Researcher: A tryptophan, with two phenylalanines beside it, marks this helical site on a DUF2312 domain-containing protein from Mesorhizobium. The binder is an antibody Fv, numbered sequentially along each chain.

The target is: MRLPAMSLQEDIGRVEQHIREIEQRIERQRAVITQAEENGLPTDGPSNFLWFLKETLSLSRDHLARLLADEFRARDS

The starting design is: VH: EVQLVQSGAEVKKPGESLKISCKGSGYTFTKQPIGWVRQMPGKGLEWMGIIFPKSSGTRYSPSFQGQVTISADKSITTAYLQWSSLKASDTAMYYCARLRLTGPPGDWILWGQGTLVTVSS VL: DIVMTQTPLSSPVTLGQPASISCRSSQSLQYSPNRNALSWLQQRPGQPPRLLIYEASNRASGVPDRFSGSGAGTDFTLKISRVEAEDVGVYYCMQTLQPLITFGGGTKVEIK

Co-folded model of the target and the binder:
Amino acid sequence: MRLPAMSLQEDIGRVEQHIREIEQRIERQRAVITQAEENGLPTDGPSNFLWFLKETLSLSRDHLARLLADEFRARDS
Amino acid sequence: EVQLVQSGAEVKKPGESLKISCKGSGYTFTKQPIGWVRQMPGKGLEWMGIIFPKSSGTRYSPSFQGQVTISADKSITTAYLQWSSLKASDTAMYYCARLRLTGPPGDWILWGQGTLVTVSS
Amino acid sequence: DIVMTQTPLSSPVTLGQPASISCRSSQSLQYSPNRNALSWLQQRPGQPPRLLIYEASNRASGVPDRFSGSGAGTDFTLKISRVEAEDVGVYYCMQTLQPLITFGGGTKVEIK
């Protein structure tokens, strides 16, 4: 028999940490793009990386939303 | 179980078109991106590009930009790699790979079995 | 592009003896404290690649404990403590830090 609330809480914590890491990488990447623009450098590479980070963030946020919905149901039981 | 199953081997002539497939099963297809990898005979692995099936967002490695098209059909949980005009130098093994870029550790990458493409006159 | 350099290109070993494979990246693969976006793959003859090690040192499910990974930043090592016949194949390092995923050139492990 599983203890869903404990395992679920650990999963929520891991996903929240991953989201925080991705958000920090996005902020750093925005600064990289701004600096490249100010220096007249190409931004194609940095912009592709920013795109990748945003796609990954979207998937991670969807995952967290599902876990939080599961947590809400478990608390009502 | 969780699987990536690729379409069968292909024998083609230069100038012909080709679309090979990679079907994901045992997981929610739209939650993970899929990449394509080329391995020329006797050579190493080369990353070709990636697709996020949920958004259809796609990016290519520079040497493959404009050379192939990566796409996905969410309704049949399938990703595709496509050439409009094959060259003999496209002869290679092609793998799809599912990447887990977020969430719990343990299975960062899952590989398909490969599709051998032979292009010769 | 992050260039991945593997050595040696070929590693002939006697059964039961250790093997060691080195991978160096042109940029640090560390993306957070103690976390590096470096994986090791095994490709047996005629088979697709298989994940052995992720995040530099964690064994993937079903991988025997004779395989171990170590290193951080730009320098990484895969070790096989006692080579067995089924370990014959090509080993690749792979970085997943950036979207242009890149591989090392491969190291062929074979029995002499």

Modeller: The structures are computed, and each outcome reflects a prediction model's rating of the interface, not a measurement. That tryptophan is target Trp51, contacted by heavy Ile50, Phe52 and Arg59. Each trial is compared with the reference, the best design so far.

Researcher: What does heavy L101P do in CDR-H3?

Modeller: It leaves predicted binding about the same. Leucine rests against target Phe52, whereas proline meets target Thr56, so one contact may compensate for the other. Leucine stays.

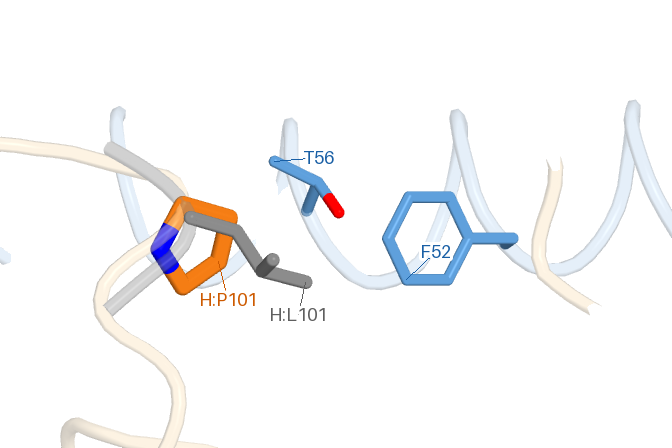
Heavy L101P beside target Phe52 and Thr56, with the old side chain gray, the new one orange and target residues blue. Throughout, dashed lines are the polar contacts of just the one model drawn; some don't hold up in repeat predictions, and the text doesn't count them.

Researcher: And heavy Q32S, in CDR-H1?

Modeller: It is a better predicted binder and becomes the reference. Glutamine has no consistent target contact, and serine only grazes target Leu59, while light Gln98 loses its packing against target Phe49. These contacts do not explain the gain.

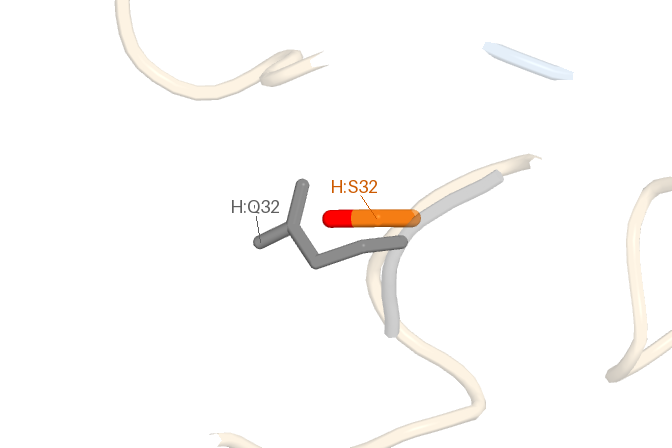
Heavy Q32S, with no target residue near enough to be drawn.

Researcher: How does light Y31F fare in CDR-L1?

Modeller: It comes out about level in the prediction and is not kept. Tyrosine brushes target Arg25 and Arg28, while phenylalanine, lacking the hydroxyl, finds no regular partner. The pose shifts: heavy Pro104 meets target Arg14 and light Gln98 meets target Phe49, but heavy Leu101 loses a backbone hydrogen bond to target His18.

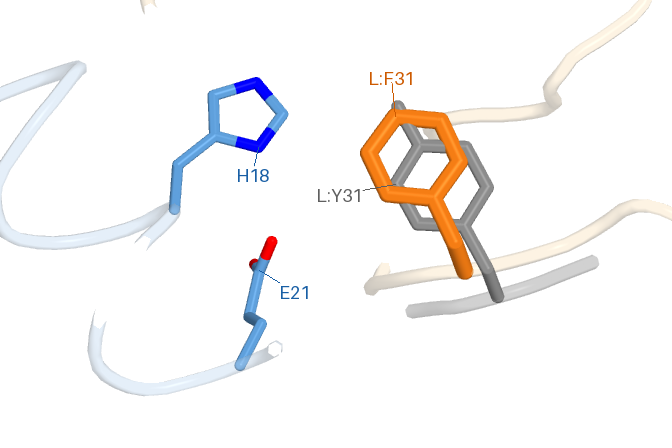
Light Y31F with target His18 and Glu21, the old binder superposed on the new pose.

Researcher: What about a smaller side chain there, light Y31V?

Modeller: Expected affinity hardly changes, so tyrosine stays. Valine skims target Arg25, and light Gln98 regains target Phe49. Together, the two substitutions suggest that this reference needs neither the hydroxyl nor the ring.

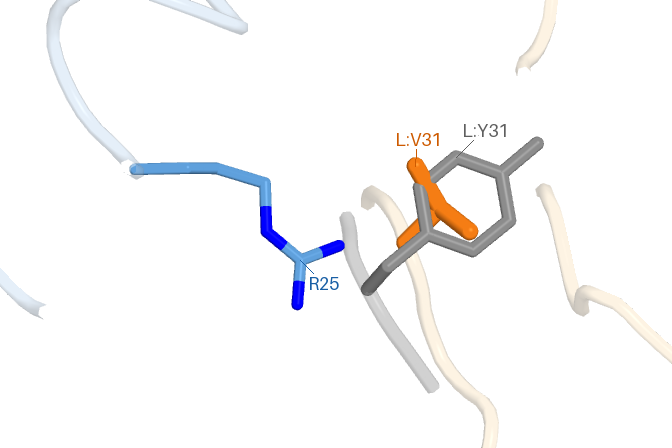
Light Y31V with target Arg25, the old binder superposed on the new pose.

Researcher: What happens with heavy S55H, in CDR-H2?

Modeller: It is predicted to impair binding severely and is dropped. Serine hydrogen-bonds to target Glu55. With histidine, the complex cannot be placed reliably, so its contacts are unknown. A bulky ring may not fit where a small hydroxyl reaches the carboxylate.

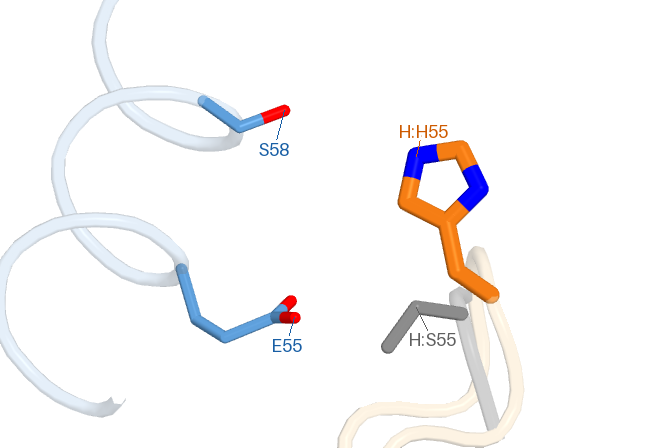
Heavy S55H with target Glu55 and Ser58.

Researcher: And light R35K, in CDR-L1?

Modeller: The two are comparable by the score, and arginine remains. Its salt bridge to target Glu21 gives way to faint lysine contacts with target Gln17 and Glu21, while light Gln98 picks up target Phe49. Perhaps the bridge contributes little, or the added packing offsets its loss.

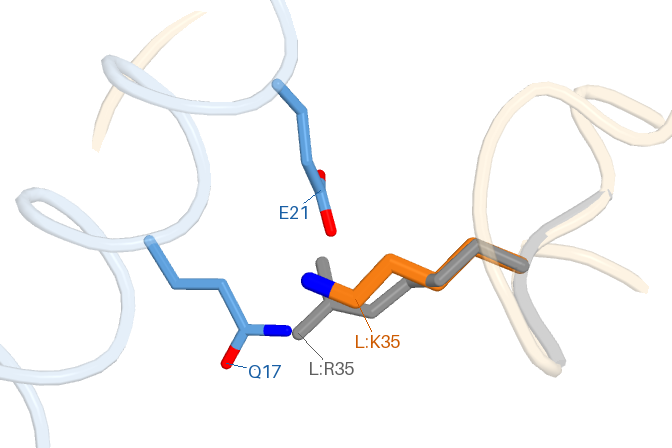
Light R35K with target Gln17 and Glu21, the old binder superposed on the new pose.

Researcher: What does heavy F52P do in CDR-H2?

Modeller: It is a far poorer predicted binder and is set aside. The heavy-chain phenylalanine lies against target Trp51, Phe52, Glu55 and Leu59, whereas the proline variant yields no trustworthy pose. Losing a broad ring from this largely hydrophobic patch is a likely cause, though proline may also distort the backbone.

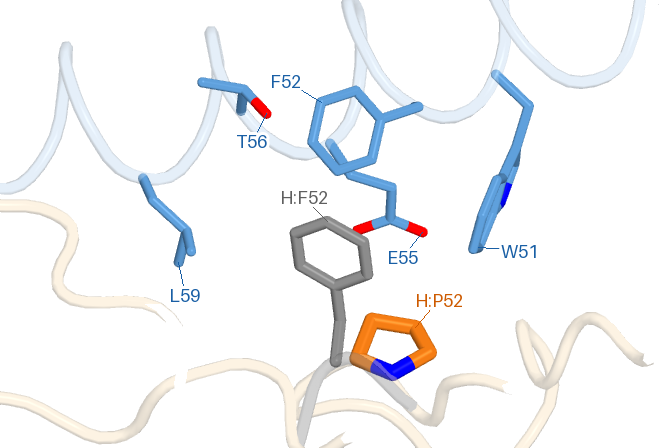
Heavy F52P with target Trp51, Phe52, Glu55, Thr56 and Leu59, the variant superposed on the earlier design's pose.

Researcher: How about heavy K31S, in CDR-H1?

Modeller: It is expected to enhance affinity and joins heavy Q32S in the reference. Lysine presses against target Arg66, bringing two positive charges together. Neutral serine only brushes target Leu59 and Arg66, which probably relieves the repulsion. Heavy Lys54 also gains a hydrogen bond to target Ser58, and light Gln98 returns to target Phe49.

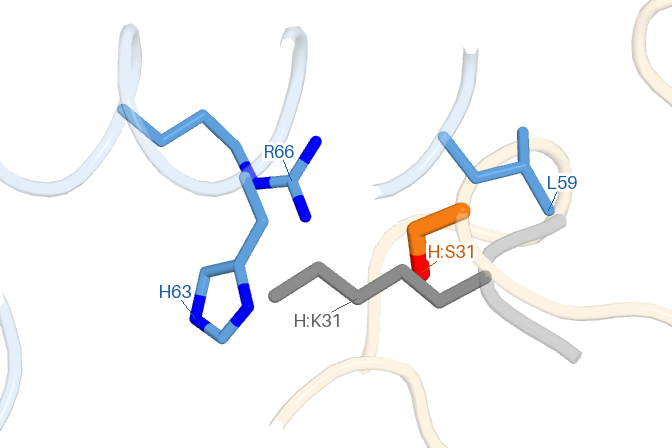
Heavy K31S with target Leu59, His63 and Arg66.

Researcher: And heavy K54N, in CDR-H2?

Modeller: It comes out far behind in the prediction, so lysine stays. This lysine forms a salt bridge with target Asp62, hydrogen-bonds to target Ser58 and lies along target Leu59. Asparagine makes only glancing contact with target Glu55 and Leu59, and apparently lacks the reach and charge to replace it.

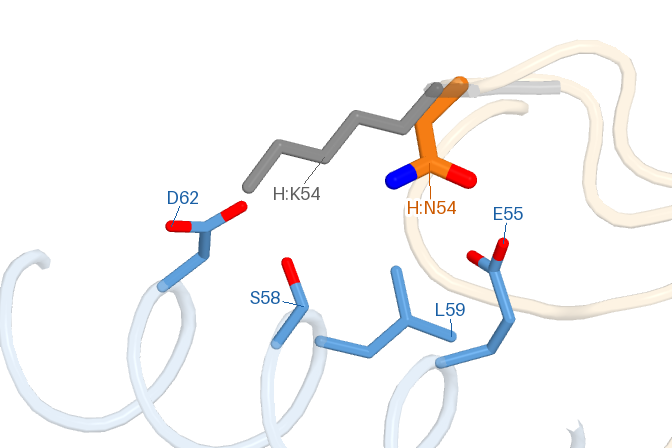
Heavy K54N with target Glu55, Ser58, Leu59 and Asp62.

Researcher: What comes of heavy P104R, in CDR-H3?

Modeller: Predicted binding is essentially unchanged, and proline is retained. Where proline just reaches target His18, arginine packs against target Asp11 and forms a salt bridge with it. However, heavy Gly103 loses its backbone hydrogen bond to target His18, which may cancel the benefit.

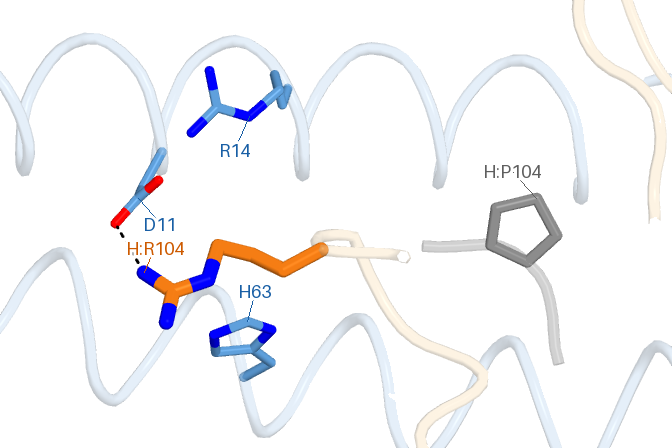
Heavy P104R with target Asp11, Arg14 and His63, the old binder superposed on the new pose.

Researcher: And heavy G57D, in CDR-H2?

Modeller: It is expected to reduce affinity sharply and is not kept. Glycine lies at the edge of target Trp51 and Glu55. Aspartate adds packing and a hydrogen bond with that tryptophan, but puts its negative charge near the glutamate. Repulsion plausibly outweighs the new contacts, and the loop may also need glycine's flexibility.

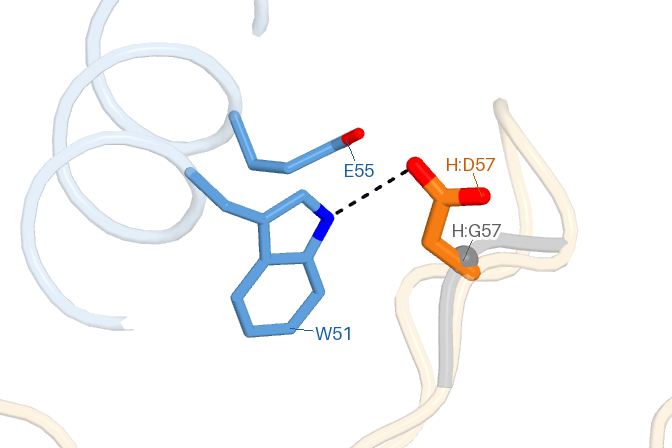
Heavy G57D with target Trp51 and Glu55.

Researcher: What does light A37K do in CDR-L1?

Modeller: It is superior by the score and is carried forward. Alanine has no lasting target contact, and lysine only grazes target His18. Nearby, light Tyr31 now packs against that histidine and light Arg35 hydrogen-bonds to it. The benefit may therefore be indirect, through the arrangement of the loop.

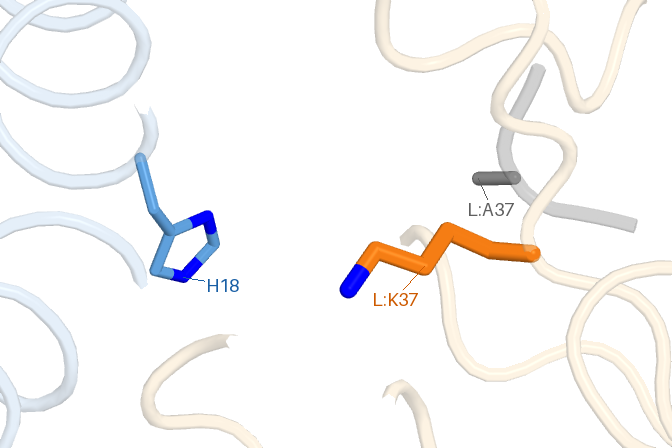
Light A37K with target His18.

Researcher: How does heavy P33A fare in CDR-H1?

Modeller: It roughly ties with the reference in the prediction, so proline stays. Both residues make only marginal contact with target Leu59, suggesting that the ring matters little here.

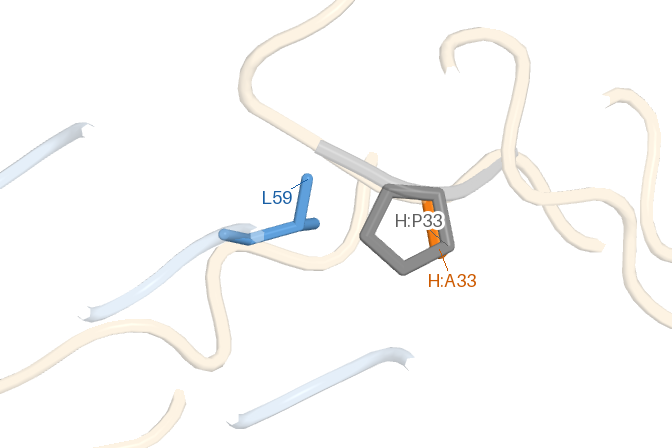
Heavy P33A with target Leu59.

Researcher: And light P99L, in CDR-L3?

Modeller: It is a poorer predicted binder and is dropped. Proline nestles against target Asn48, Phe49 and Phe52, while leucine trades target Phe49 for Trp51. Elsewhere, heavy Thr102 loses its packing with target Leu59 and its backbone hydrogen bond to target Ser60, and light Tyr31 moves from target His18 to Glu21. The larger side chain may disturb how both chains sit.

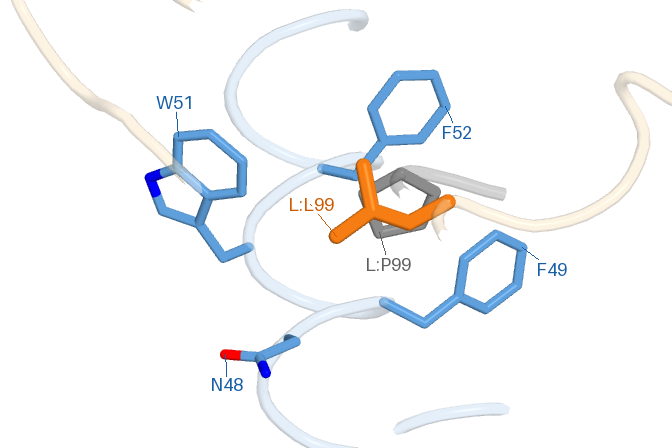
Light P99L with target Asn48, Phe49, Trp51 and Phe52.

Researcher: What about heavy T102D, in CDR-H3?

Modeller: It is predicted to improve binding and enters the reference. Threonine packs against target Leu59, Ser60 and His63, with a backbone hydrogen bond to the serine and a hydrogen bond to the histidine. Aspartate keeps the packing with target Leu59 and His63, has a backbone hydrogen bond to the latter, and adds a salt bridge to target Arg66. That charge pairing probably outweighs the losses, which include light Tyr31's contact with target His18.

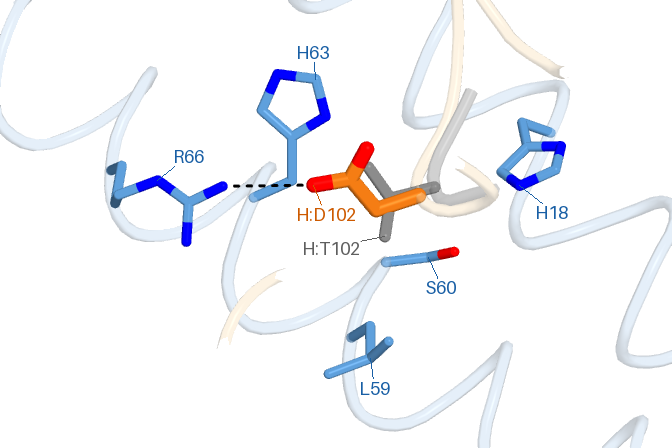
Heavy T102D with target His18, Leu59, Ser60, His63 and Arg66.

Researcher: What does heavy T58A do in CDR-H2?

Modeller: It has little effect on expected affinity and is not adopted. Threonine and alanine both merely skirt target Trp51, so there seems to be little to lose.

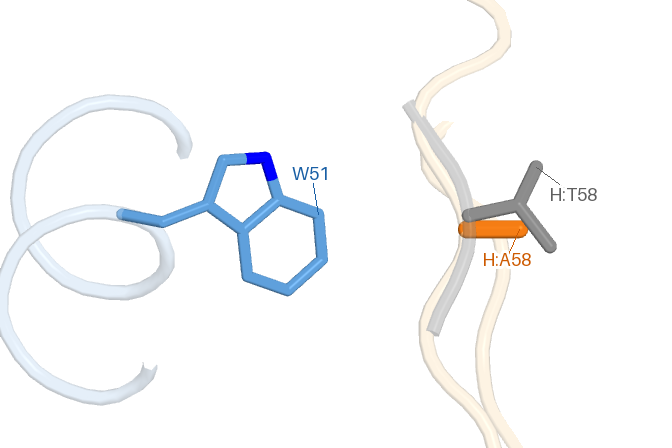
Heavy T58A with target Trp51.

Researcher: And heavy R100K, in CDR-H3?

Modeller: It is about even by the score, and arginine stays. Both side chains are positive and touch target His63 only lightly, which may explain the tolerance.

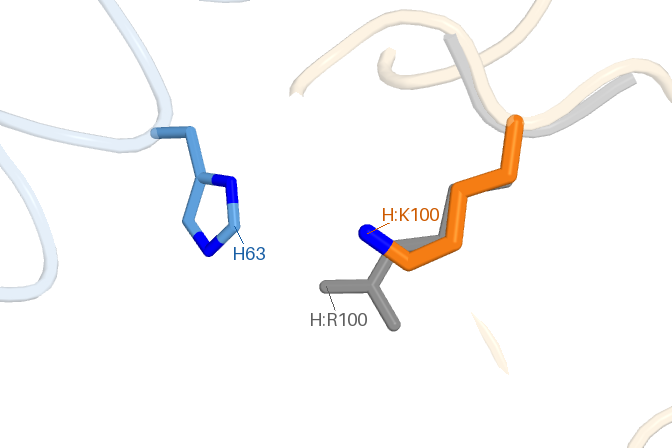
Heavy R100K with target His63.

Researcher: Which design is best overall?

Modeller: The one combining heavy K31S, Q32S and T102D with light A37K. It is a far better predicted binder than the start, and its interface is modelled with confidence.

Its sequence is: VH: EVQLVQSGAEVKKPGESLKISCKGSGYTFTSSPIGWVRQMPGKGLEWMGIIFPKSSGTRYSPSFQGQVTISADKSITTAYLQWSSLKASDTAMYYCARLRLDGPPGDWILWGQGTLVTVSS VL: DIVMTQTPLSSPVTLGQPASISCRSSQSLQYSPNRNKLSWLQQRPGQPPRLLIYEASNRASGVPDRFSGSGAGTDFTLKISRVEAEDVGVYYCMQTLQPLITFGGGTKVEIK

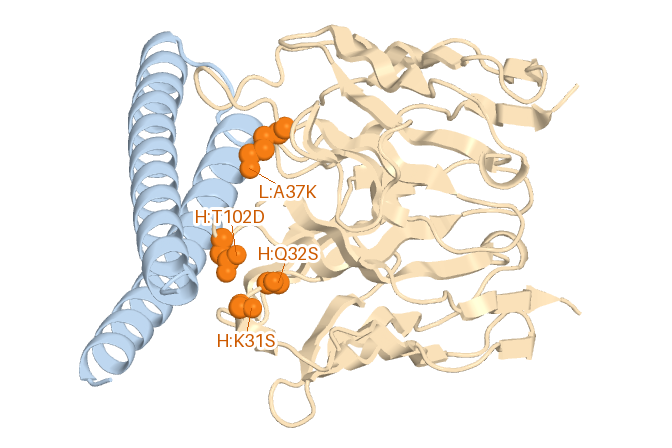
The whole final complex, with the target pale blue, the binder pale orange and side chains that differ from the start as orange spheres.

Researcher: What does this target want from a binder?

Modeller: The predictions favor close packing on the target's aromatic patch of Phe49, Trp51 and Phe52, supplied by the broad ring of heavy Phe52 and the compact light Pro99. Beside it, they favor a small hydrogen-bonding residue, heavy Ser55, at target Glu55, and a long positive one, heavy Lys54, reaching target Asp62.

Around target Arg66, they prefer the acidic heavy Asp102 and the small, neutral heavy Ser31. Heavy Ser32 and light Lys37 are also favored despite little direct contact, while light Tyr31 and Arg35 and heavy Leu101 and Pro104 tolerate the replacements tried.

They argue against like charges near target Arg66 or Glu55, bulkier replacements for heavy Ser55 or light Pro99, and losing heavy Phe52's ring or heavy Lys54's reach and charge. An added hydrogen bond or salt bridge need not improve predicted binding if it brings repulsion or displaces an existing contact.